Editing a minibinder against a ChbG/HpnK family deacetylase

The target is a ChbG/HpnK family deacetylase from Bacteroidota, possibly a single domain of it: MINNIVSTLSVILMLSTEISTLAQQPPRLIVRGDDMGFSHAGNEALIKTMKEGIETSIEVIVPSPWFPEAVKLLQENPTVDVGIHLALTSEWDNIKYRPVSNCPSLTDEDGYFFPMIWPNKNYPGKALVEHSWTMSDIEKELRAQIELALRKVPNITHISGHMGCHNMSPEVGALAKKYL

The starting minibinder is: MIINADDIPAEVEVFPDNTVKLSFPADQADPLLDEEFTVTVRALDDDIIEIKIGGEVFERRRKR

Here is the predicted structure of the unmutated complex.
């Protein structure tokens, strides 16, 4: 009984020492490049900064116009840490993209994603929340982006939200947590 | 949280496990190729993390 008590205290002390040592370690740094797939130049820059610079993680936009090239580059670099950058907007003036699924409540009259989630006085009527979006279409599109990314990209470890789309409503936030 | 370091916007996120994530948009990534451009993080105390980007110094409170 006494020997068991001493052994238990020794284990607790060792665990406490290891926990204290971890708490004193320097912060870890992750340098992340966002929006892979939005352009050819962006794809090249992100791969180059991963290979030759300080970048250690890449976020990819599945519905983006250069996603096929992004897939090729990520398959050629299968150990790079990759996140799915879930997207319900295409904010660039000259770089527009569409859902990967059939979700008409999420798009403008030309079938493109809106440029913003939230209203912006400089872009009246150009925010997704100003339109009759449906949760059914949100779920369909986010699932389709995730499934396509998991099929094509070798080292998906996490997801994130482009322009904070996962925060557009409590229901969307709950859905996003389901995939985390 | 967005900071500007040498005119490069960076999103900063600090996690409870003492991880600091710096996110750069793809169209701003080229300056990060400079071998002499550095990013370092260190704890100043239990609550404050120092972030040094390209010689500029920032402080952020650690998330608990």

Every structure and binding outcome here is a computational estimate, and none has been measured.

We begin with Phe24→Ile, in the binder's third strand, and Ala26→Lys, in the loop after it. The starting design has no reliable pose, so neither old residue has a known partner. Predicted affinity decreases, and we keep the starting design. The variant is not reliably placed either, so contacts cannot tell us why.

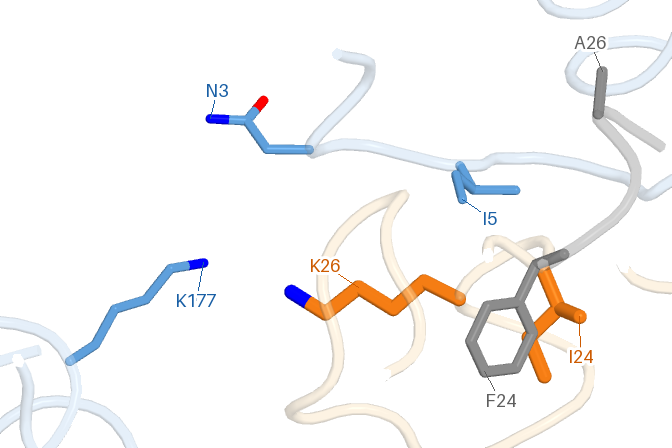
Ala26→Lys and Phe24→Ile near target Asn3, Ile5 and Lys177, with the old binder overlaid on the new pose, old side chains gray, new ones orange and target residues blue. These views use one predicted model apiece and draw its polar contacts as dashes; the discussion ignores those that don't recur across predictions.

Next come Glu11→Asp in the binder's second strand, Asn18→Ser in its third and Leu33→Phe in its helix, again with no known contacts. This variant is expected to be a weaker binder and is dropped. Its placement stays uncertain, leaving the loss unexplained.

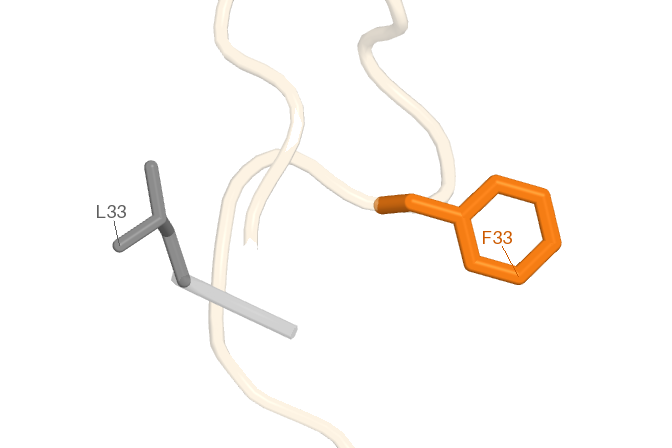
Leu33→Phe, with the old binder overlaid on the new pose and no target residue close enough to draw.

Still on the unplaced starting design, we have Lys21→Ile in the third strand and Val41→Pro in the fourth. The calculation favors the pair, which becomes the running best. Now a pose emerges: binder Ile21 rests against target Ile30 and Arg32, and binder Pro41 against target Pro27 and Leu29. The binder's third strand pairs with a target strand, as neighbors do in a β-sheet. Removing a positive charge beside the target's Arg32 may help, as may proline's nonpolar ring, but we cannot separate the two.

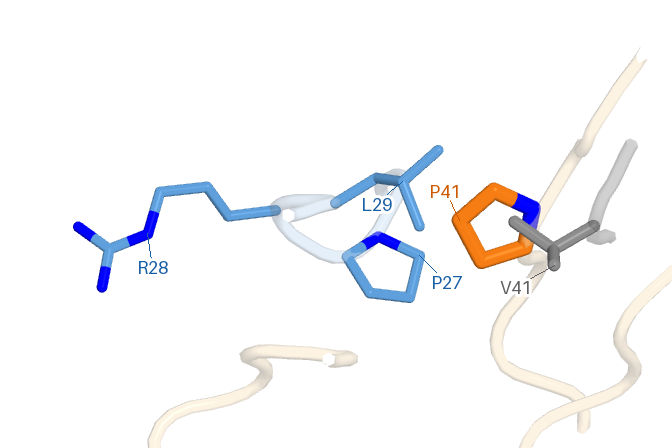
Val41→Pro beside target Pro27, Arg28 and Leu29.

Now consider Ala29→Val and Leu32→Phe in the binder's helix. The alanine grazes target Ala45 and Thr49, and the leucine lies against target Ile54. Predicted affinity is about unchanged, so the running best stays. Binder Val29 meets target Ala45 more fully, binder Phe32 keeps target Ile54 and adds a backbone hydrogen bond to it, and binder Phe24 reaches target Thr49. This surface seems to tolerate larger nonpolar groups, although opposing effects could be cancelling.

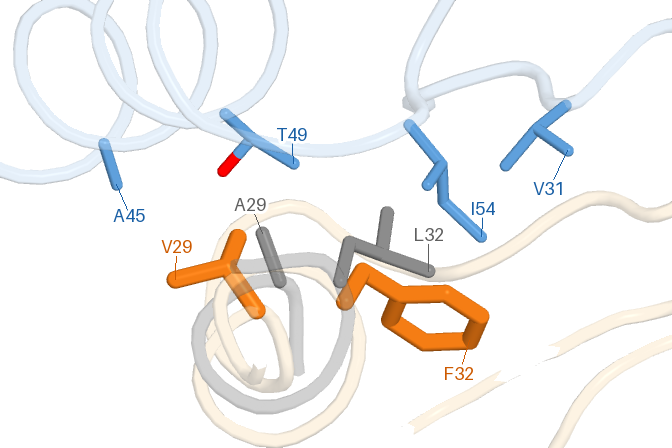
Leu32→Phe and Ala29→Val near target Val31, Ala45, Thr49 and Ile54.

The next variant puts Ala29→Gly and Leu32→Asn at those same positions and adds Ser23→Gly, where the binder's serine brushes target Arg32 and Asp34. The result is a large predicted loss, and we discard it. No dependable pose remains. Glycine tends to loosen both strands and helices, and asparagine is a poor partner for the target's Ile54, so any of the edits could contribute.

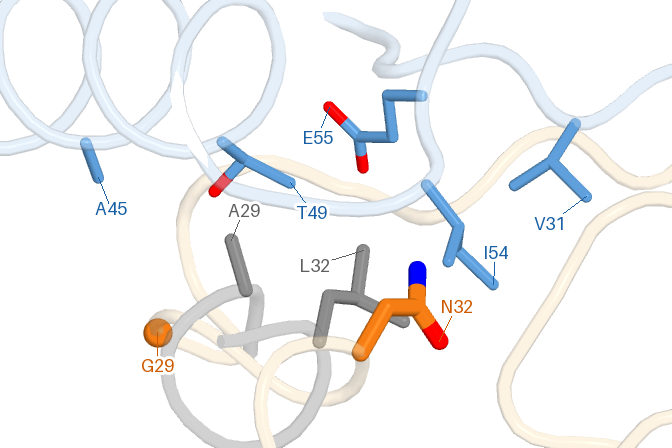
Leu32→Asn and Ala29→Gly near target Val31, Ala45, Thr49, Ile54 and Glu55.

Take Leu22→Val with Pro41→Leu. Binder Leu22 makes backbone hydrogen bonds to target Ile30 and Arg32, while binder Pro41 sits on target Pro27 and Leu29. This variant is expected to be a much stronger binder and takes over as the running best. Its Val22 keeps the backbone bonds, and its Leu41 adds target Arg28 to the proline's partners. Binder Phe15 and Val39 pick up target Leu180 and Val31, respectively, though binder Val20 loses target Leu29. Valine's β-branched side chain suits strands and may steady the pairing, but it shares the credit with the leucine.

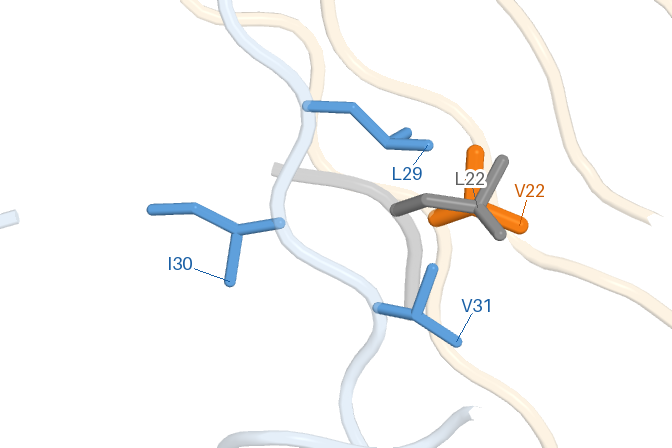
Leu22→Val beside target Leu29, Ile30 and Val31.

We turn to Asn18→Val and Thr40→Phe. At the start of the pairing strand, binder Asn18 hydrogen-bonds to the backbone of target Gln25, and its own backbone pairs with target Arg28. Binder Thr40 only skims target Leu29. Predicted affinity decreases sharply, and neither edit is kept. Binder Val18 holds the pairing and leans on target Pro27, but the Gln25 bond is gone, while binder Phe40 gets no better grip than threonine. Losing that polar anchor is a plausible cause, one that new contacts elsewhere with target Phe38 and Ile54 do not offset.

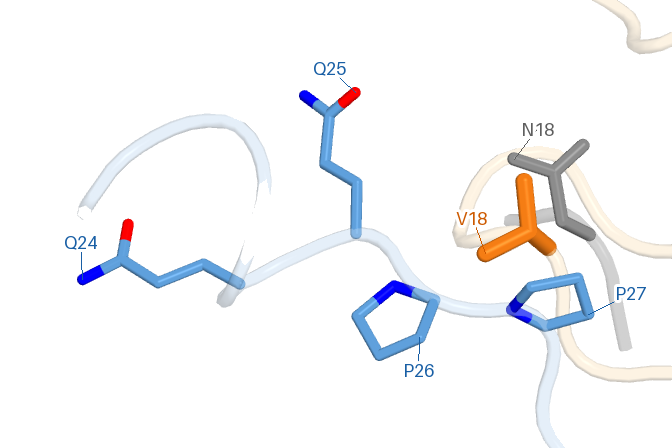
Asn18→Val beside target Gln24, Gln25, Pro26 and Pro27.

Along the same strand come Asn18→Phe, Thr19→Val and Val20→Gln. Besides the asparagine's bonds, these involve binder Thr19, which lies on target Ile30, and binder Val20, whose backbone pairs with target Arg28 and Ile30. The calculation strongly disfavors the variant, so it is set aside. It has no trustworthy pose. Perhaps the missing amide at binder position 18 and the weaker strand preference of glutamine at 20 undermine the pairing.

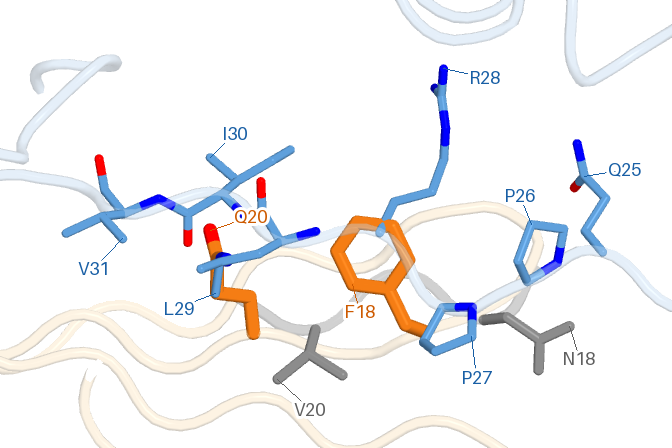
Asn18→Phe and Val20→Gln, overlaid on the earlier pose beside target Gln25 through Val31.

Now we have Ile3→Val, Ile21→Ala and Leu41→Pro. Binder Ile3 has no lasting target contact, binder Ile21 touches target Ile30 and Arg32, and binder Leu41 spans target Pro27 to Leu29. Together they give a predicted gain and a new running best. Binder Ala21 keeps only target Arg32, and the restored proline gives up target Arg28. The binder also loses Phe15's contact with target Leu180 and Ala26's backbone bond to target Asp34, but its Asn18 gains a bond to the backbone of target Pro26. Smaller side chains may let that end of the strand seat better. Leucine at 41 appears dispensable, which hints that Val22 mattered in the earlier predicted gain.

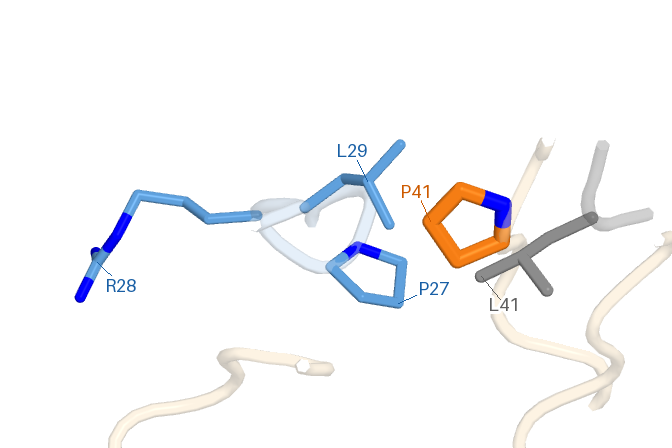
Leu41→Pro beside target Pro27, Arg28 and Leu29.

The following variant carries Phe15→Glu, Asn18→Val and Pro41→Met. The phenylalanine just grazes target Arg32, the asparagine bonds to the backbone of target Gln25, Pro26 and Arg28, and the proline covers target Pro27 and Leu29. These edits are predicted to diminish binding greatly and are dropped. The pose becomes unreliable. Removing the asparagine's side-chain bonds is again a suspect, though the other edits may also hurt.

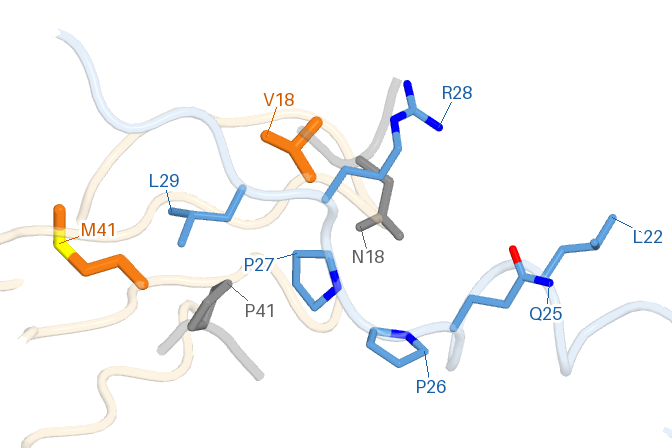
Asn18→Val and Pro41→Met, overlaid on the earlier pose near target Leu22 and Gln25 through Leu29.

Consider Ala26→His, Phe37→Met and Val39→Trp. Binder Ala26 nestles against target Phe38, Gly42 and Leu46, binder Phe37 touches target Ile54, and binder Val39 touches target Leu29. We get a large predicted loss and keep the running best. The pose shifts: binder His26 makes new contacts, including a hydrogen bond to target Glu55, and binder Trp39 takes over target Ile54 as Met37 lets go. Meanwhile binder Leu33 leaves target Lys48 and Glu52, binder Pro41 leaves target Leu29, and binder Asp27 approaches the like charge of target Asp35. The bulky rings probably make room by displacing the binder.

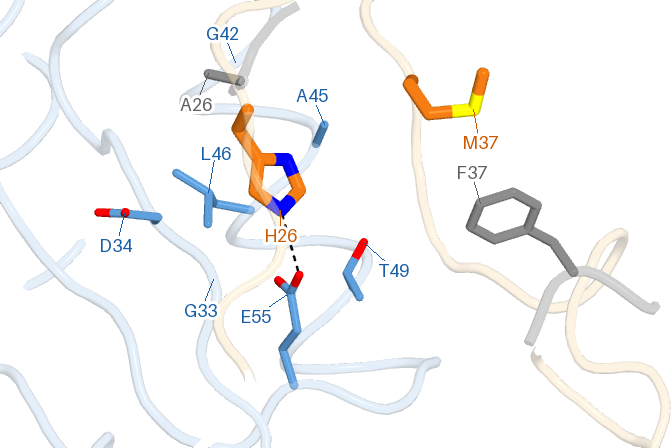
Ala26→His and Phe37→Met, with target residues including Asp34, Gly42, Leu46 and Glu55.

Next are Asn18→Ile, Pro25→His and Arg42→Trp. The asparagine anchors the strand as before, while binder Pro25 and Arg42 lightly touch target Asp34 and Pro27, respectively. This variant is expected to be a far weaker binder and is not kept. Binder His25 hydrogen-bonds to target Asp35 and meets target Phe38, and binder Trp42 stays peripheral. Binder Ile18 retains target Pro27 but loses all of the asparagine's hydrogen bonds. It again looks as though nonpolar contact cannot replace them.

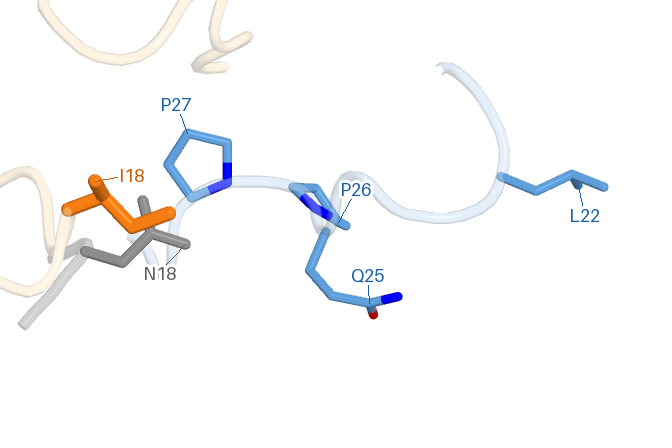
Asn18→Ile beside target Leu22, Gln25, Pro26 and Pro27.

In the binder's fourth strand we have Arg42→Lys and Ala43→Lys. Both old residues skim target Pro27, and the alanine also skims target Gln25. The calculation disfavors the pair, and the running best stands. Binder Lys42 remains marginal, while binder Lys43 lies on target Pro27 and makes a backbone hydrogen bond to target Gln24. Binder Asn18, however, loses its bond to target Pro26, so the longer side chain at 43 may disturb this target loop.

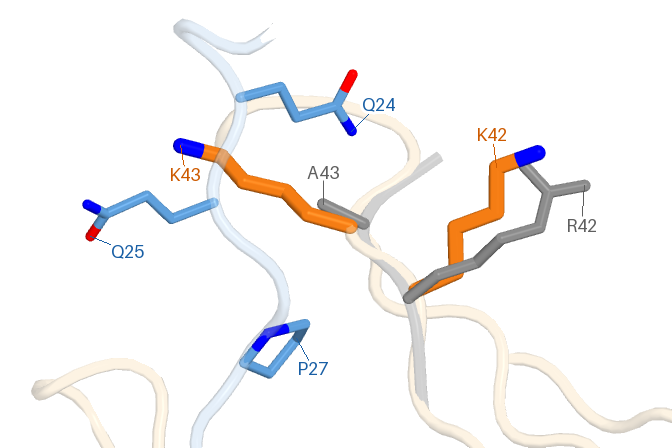
Ala43→Lys and Arg42→Lys near target Gln24, Gln25 and Pro27.

At the start of the binder's helix come Gln28→Tyr, Ala29→Val and Asp30→Ser. Only the alanine has a steady partner, target Ala45. Predicted affinity increases, and all three edits are carried forward. Binder Val29 reaches target Thr49 as well as Ala45, while Tyr28 and Ser30 make no lasting contact. The binder's Ala26 regains its backbone bond to target Asp34, and its Val20 and Leu32 gain target Pro27 and Val31, though its Phe37 slips from target Ile54. Valine may fill the space against the target helix better, but since it brought no predicted gain alongside Phe32, its neighbors may matter too.

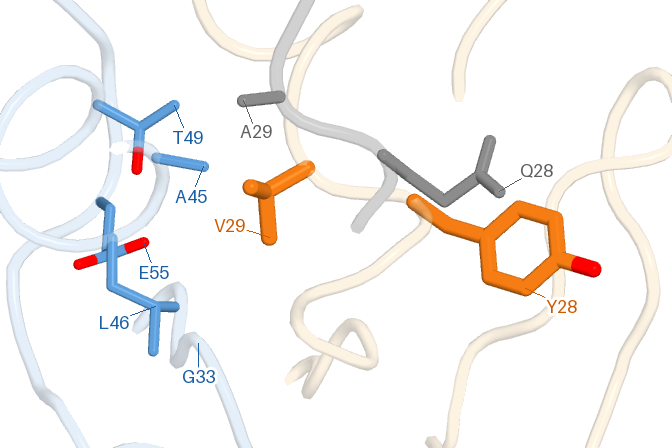
Ala29→Val and Gln28→Tyr near target Ala45, Leu46 and Thr49.

Then come Ala21→Met and Val29→Ala, where binder Ala21 touches target Arg32 and binder Val29 touches target Ala45 and Thr49. This is a predicted loss, so we stay with the running best. Binder Met21 adds target Ile30, and binder Ser23 hydrogen-bonds to target Arg32. But binder Ala29 loses target Thr49, and binder Leu32 gives up target Val31, Thr49 and its backbone bond to Ile54, while gaining Glu55. A less well seated helix is a likely explanation, though the methionine could contribute.

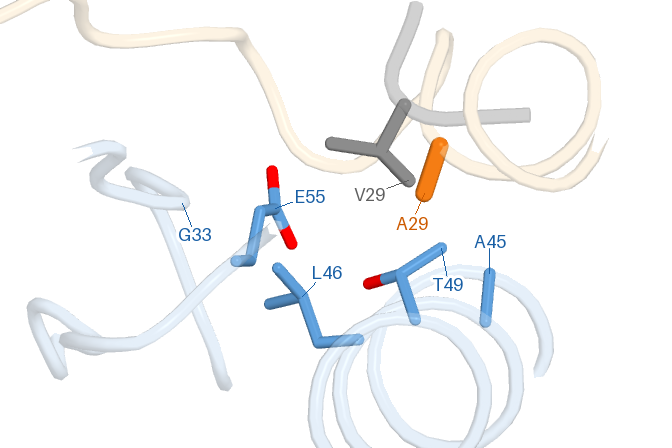
Val29→Ala near target Ala45, Leu46 and Thr49.

Now take Val22→Gln, Leu32→Asp and Phe37→Met. The valine pairs with target Ile30 and Arg32, the leucine sits among target Val31, Thr49 and Ile54, and the phenylalanine grazes that isoleucine. Predicted affinity decreases steeply, and the variant is discarded. It has no credible pose. Burying aspartate in a largely nonpolar patch should be costly, and glutamine may weaken the pairing strand.

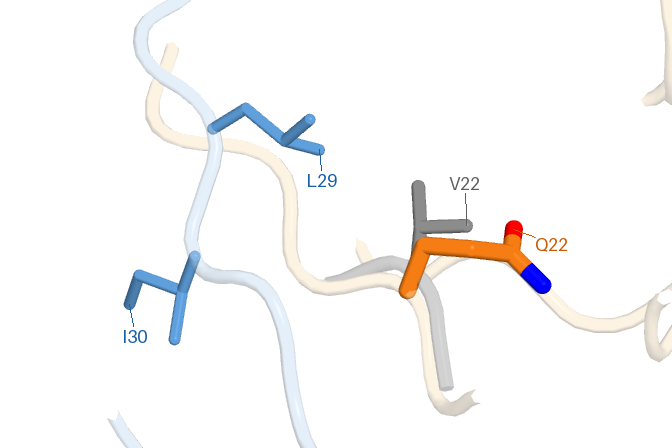
Val22→Gln beside target Leu29 and Ile30.

We come to Ala26→Gly, Asp45→Asn and Arg60→Val. Binder Ala26 has a backbone bond to target Asp34 and touches target Phe38, Gly42 and Leu46, while the other two have no steady partner. The edits are predicted to boost binding and join the running best. Binder Gly26 sheds the side-chain contacts but keeps the Asp34 bond and adds a backbone bond to target Asp35. Binder Asp27 hydrogen-bonds to target Trp92, despite nearing the like charge of Asp35, and binder Asn18 regains its bond to target Gln25. Binder Leu32 loses target Val31, Asn45 just grazes target Gln24, and Val60 stays clear. Glycine may let the loop settle closer, though its effect is not isolated.

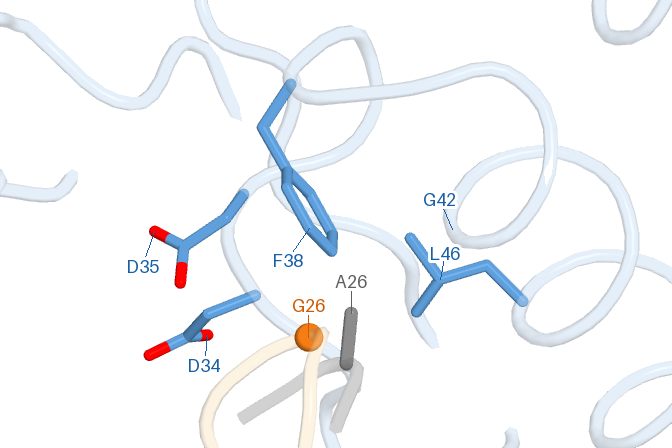
Ala26→Gly near target Asp34, Asp35, Phe38, Gly42 and Leu46.

That variant is the best overall, with a confidently modelled interface and a large predicted gain over the start: MIVNADDIPAEVEVFPDNTVAVSFPGDYVSPLLDEEFTVTPRALNDDIIEIKIGGEVFEVRRKR

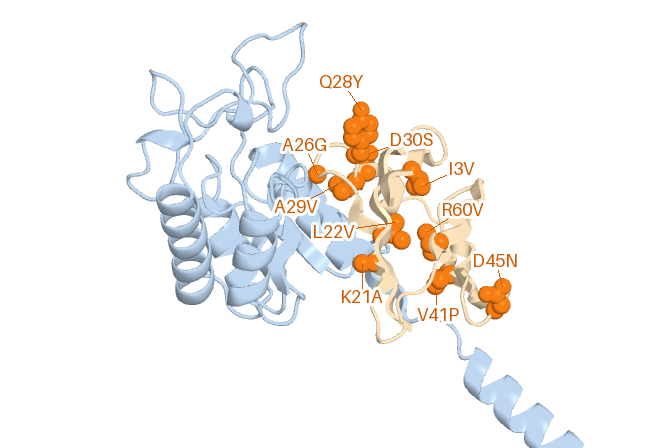
The final complex, with the target pale blue, the binder pale orange and side chains that differ from the start as orange spheres.

So what does this target want? The predictions favor a binder strand, positions 18 to 24, that pairs backbone to backbone with target Arg28, Ile30, Arg32 and Asp34. They favor asparagine at binder position 18 to hydrogen-bond with the target loop around Gln25, strand-forming valines at 20 and 22, a small uncharged residue at 21, and Phe24 against target Val31. Glycine suits binder position 26, where the loop passes target Asp34 and Asp35.

On either side of that strand, they favor nonpolar side chains. Binder Val29, Leu32 and Leu33 cover the target from Ala45 to Ile54, while binder Val39, Pro41 and Ile49 cover target Pro27 and Leu29.

The calculations disfavor variants with nonpolar replacements for binder Asn18, glutamine at 20 or 22, bulk at 26, or asparagine or aspartate at 32. These edits always came with others, so each preference is an inference, but extra contacts repeatedly failed to raise predicted affinity when the strand's anchor or the helix's seating was lost.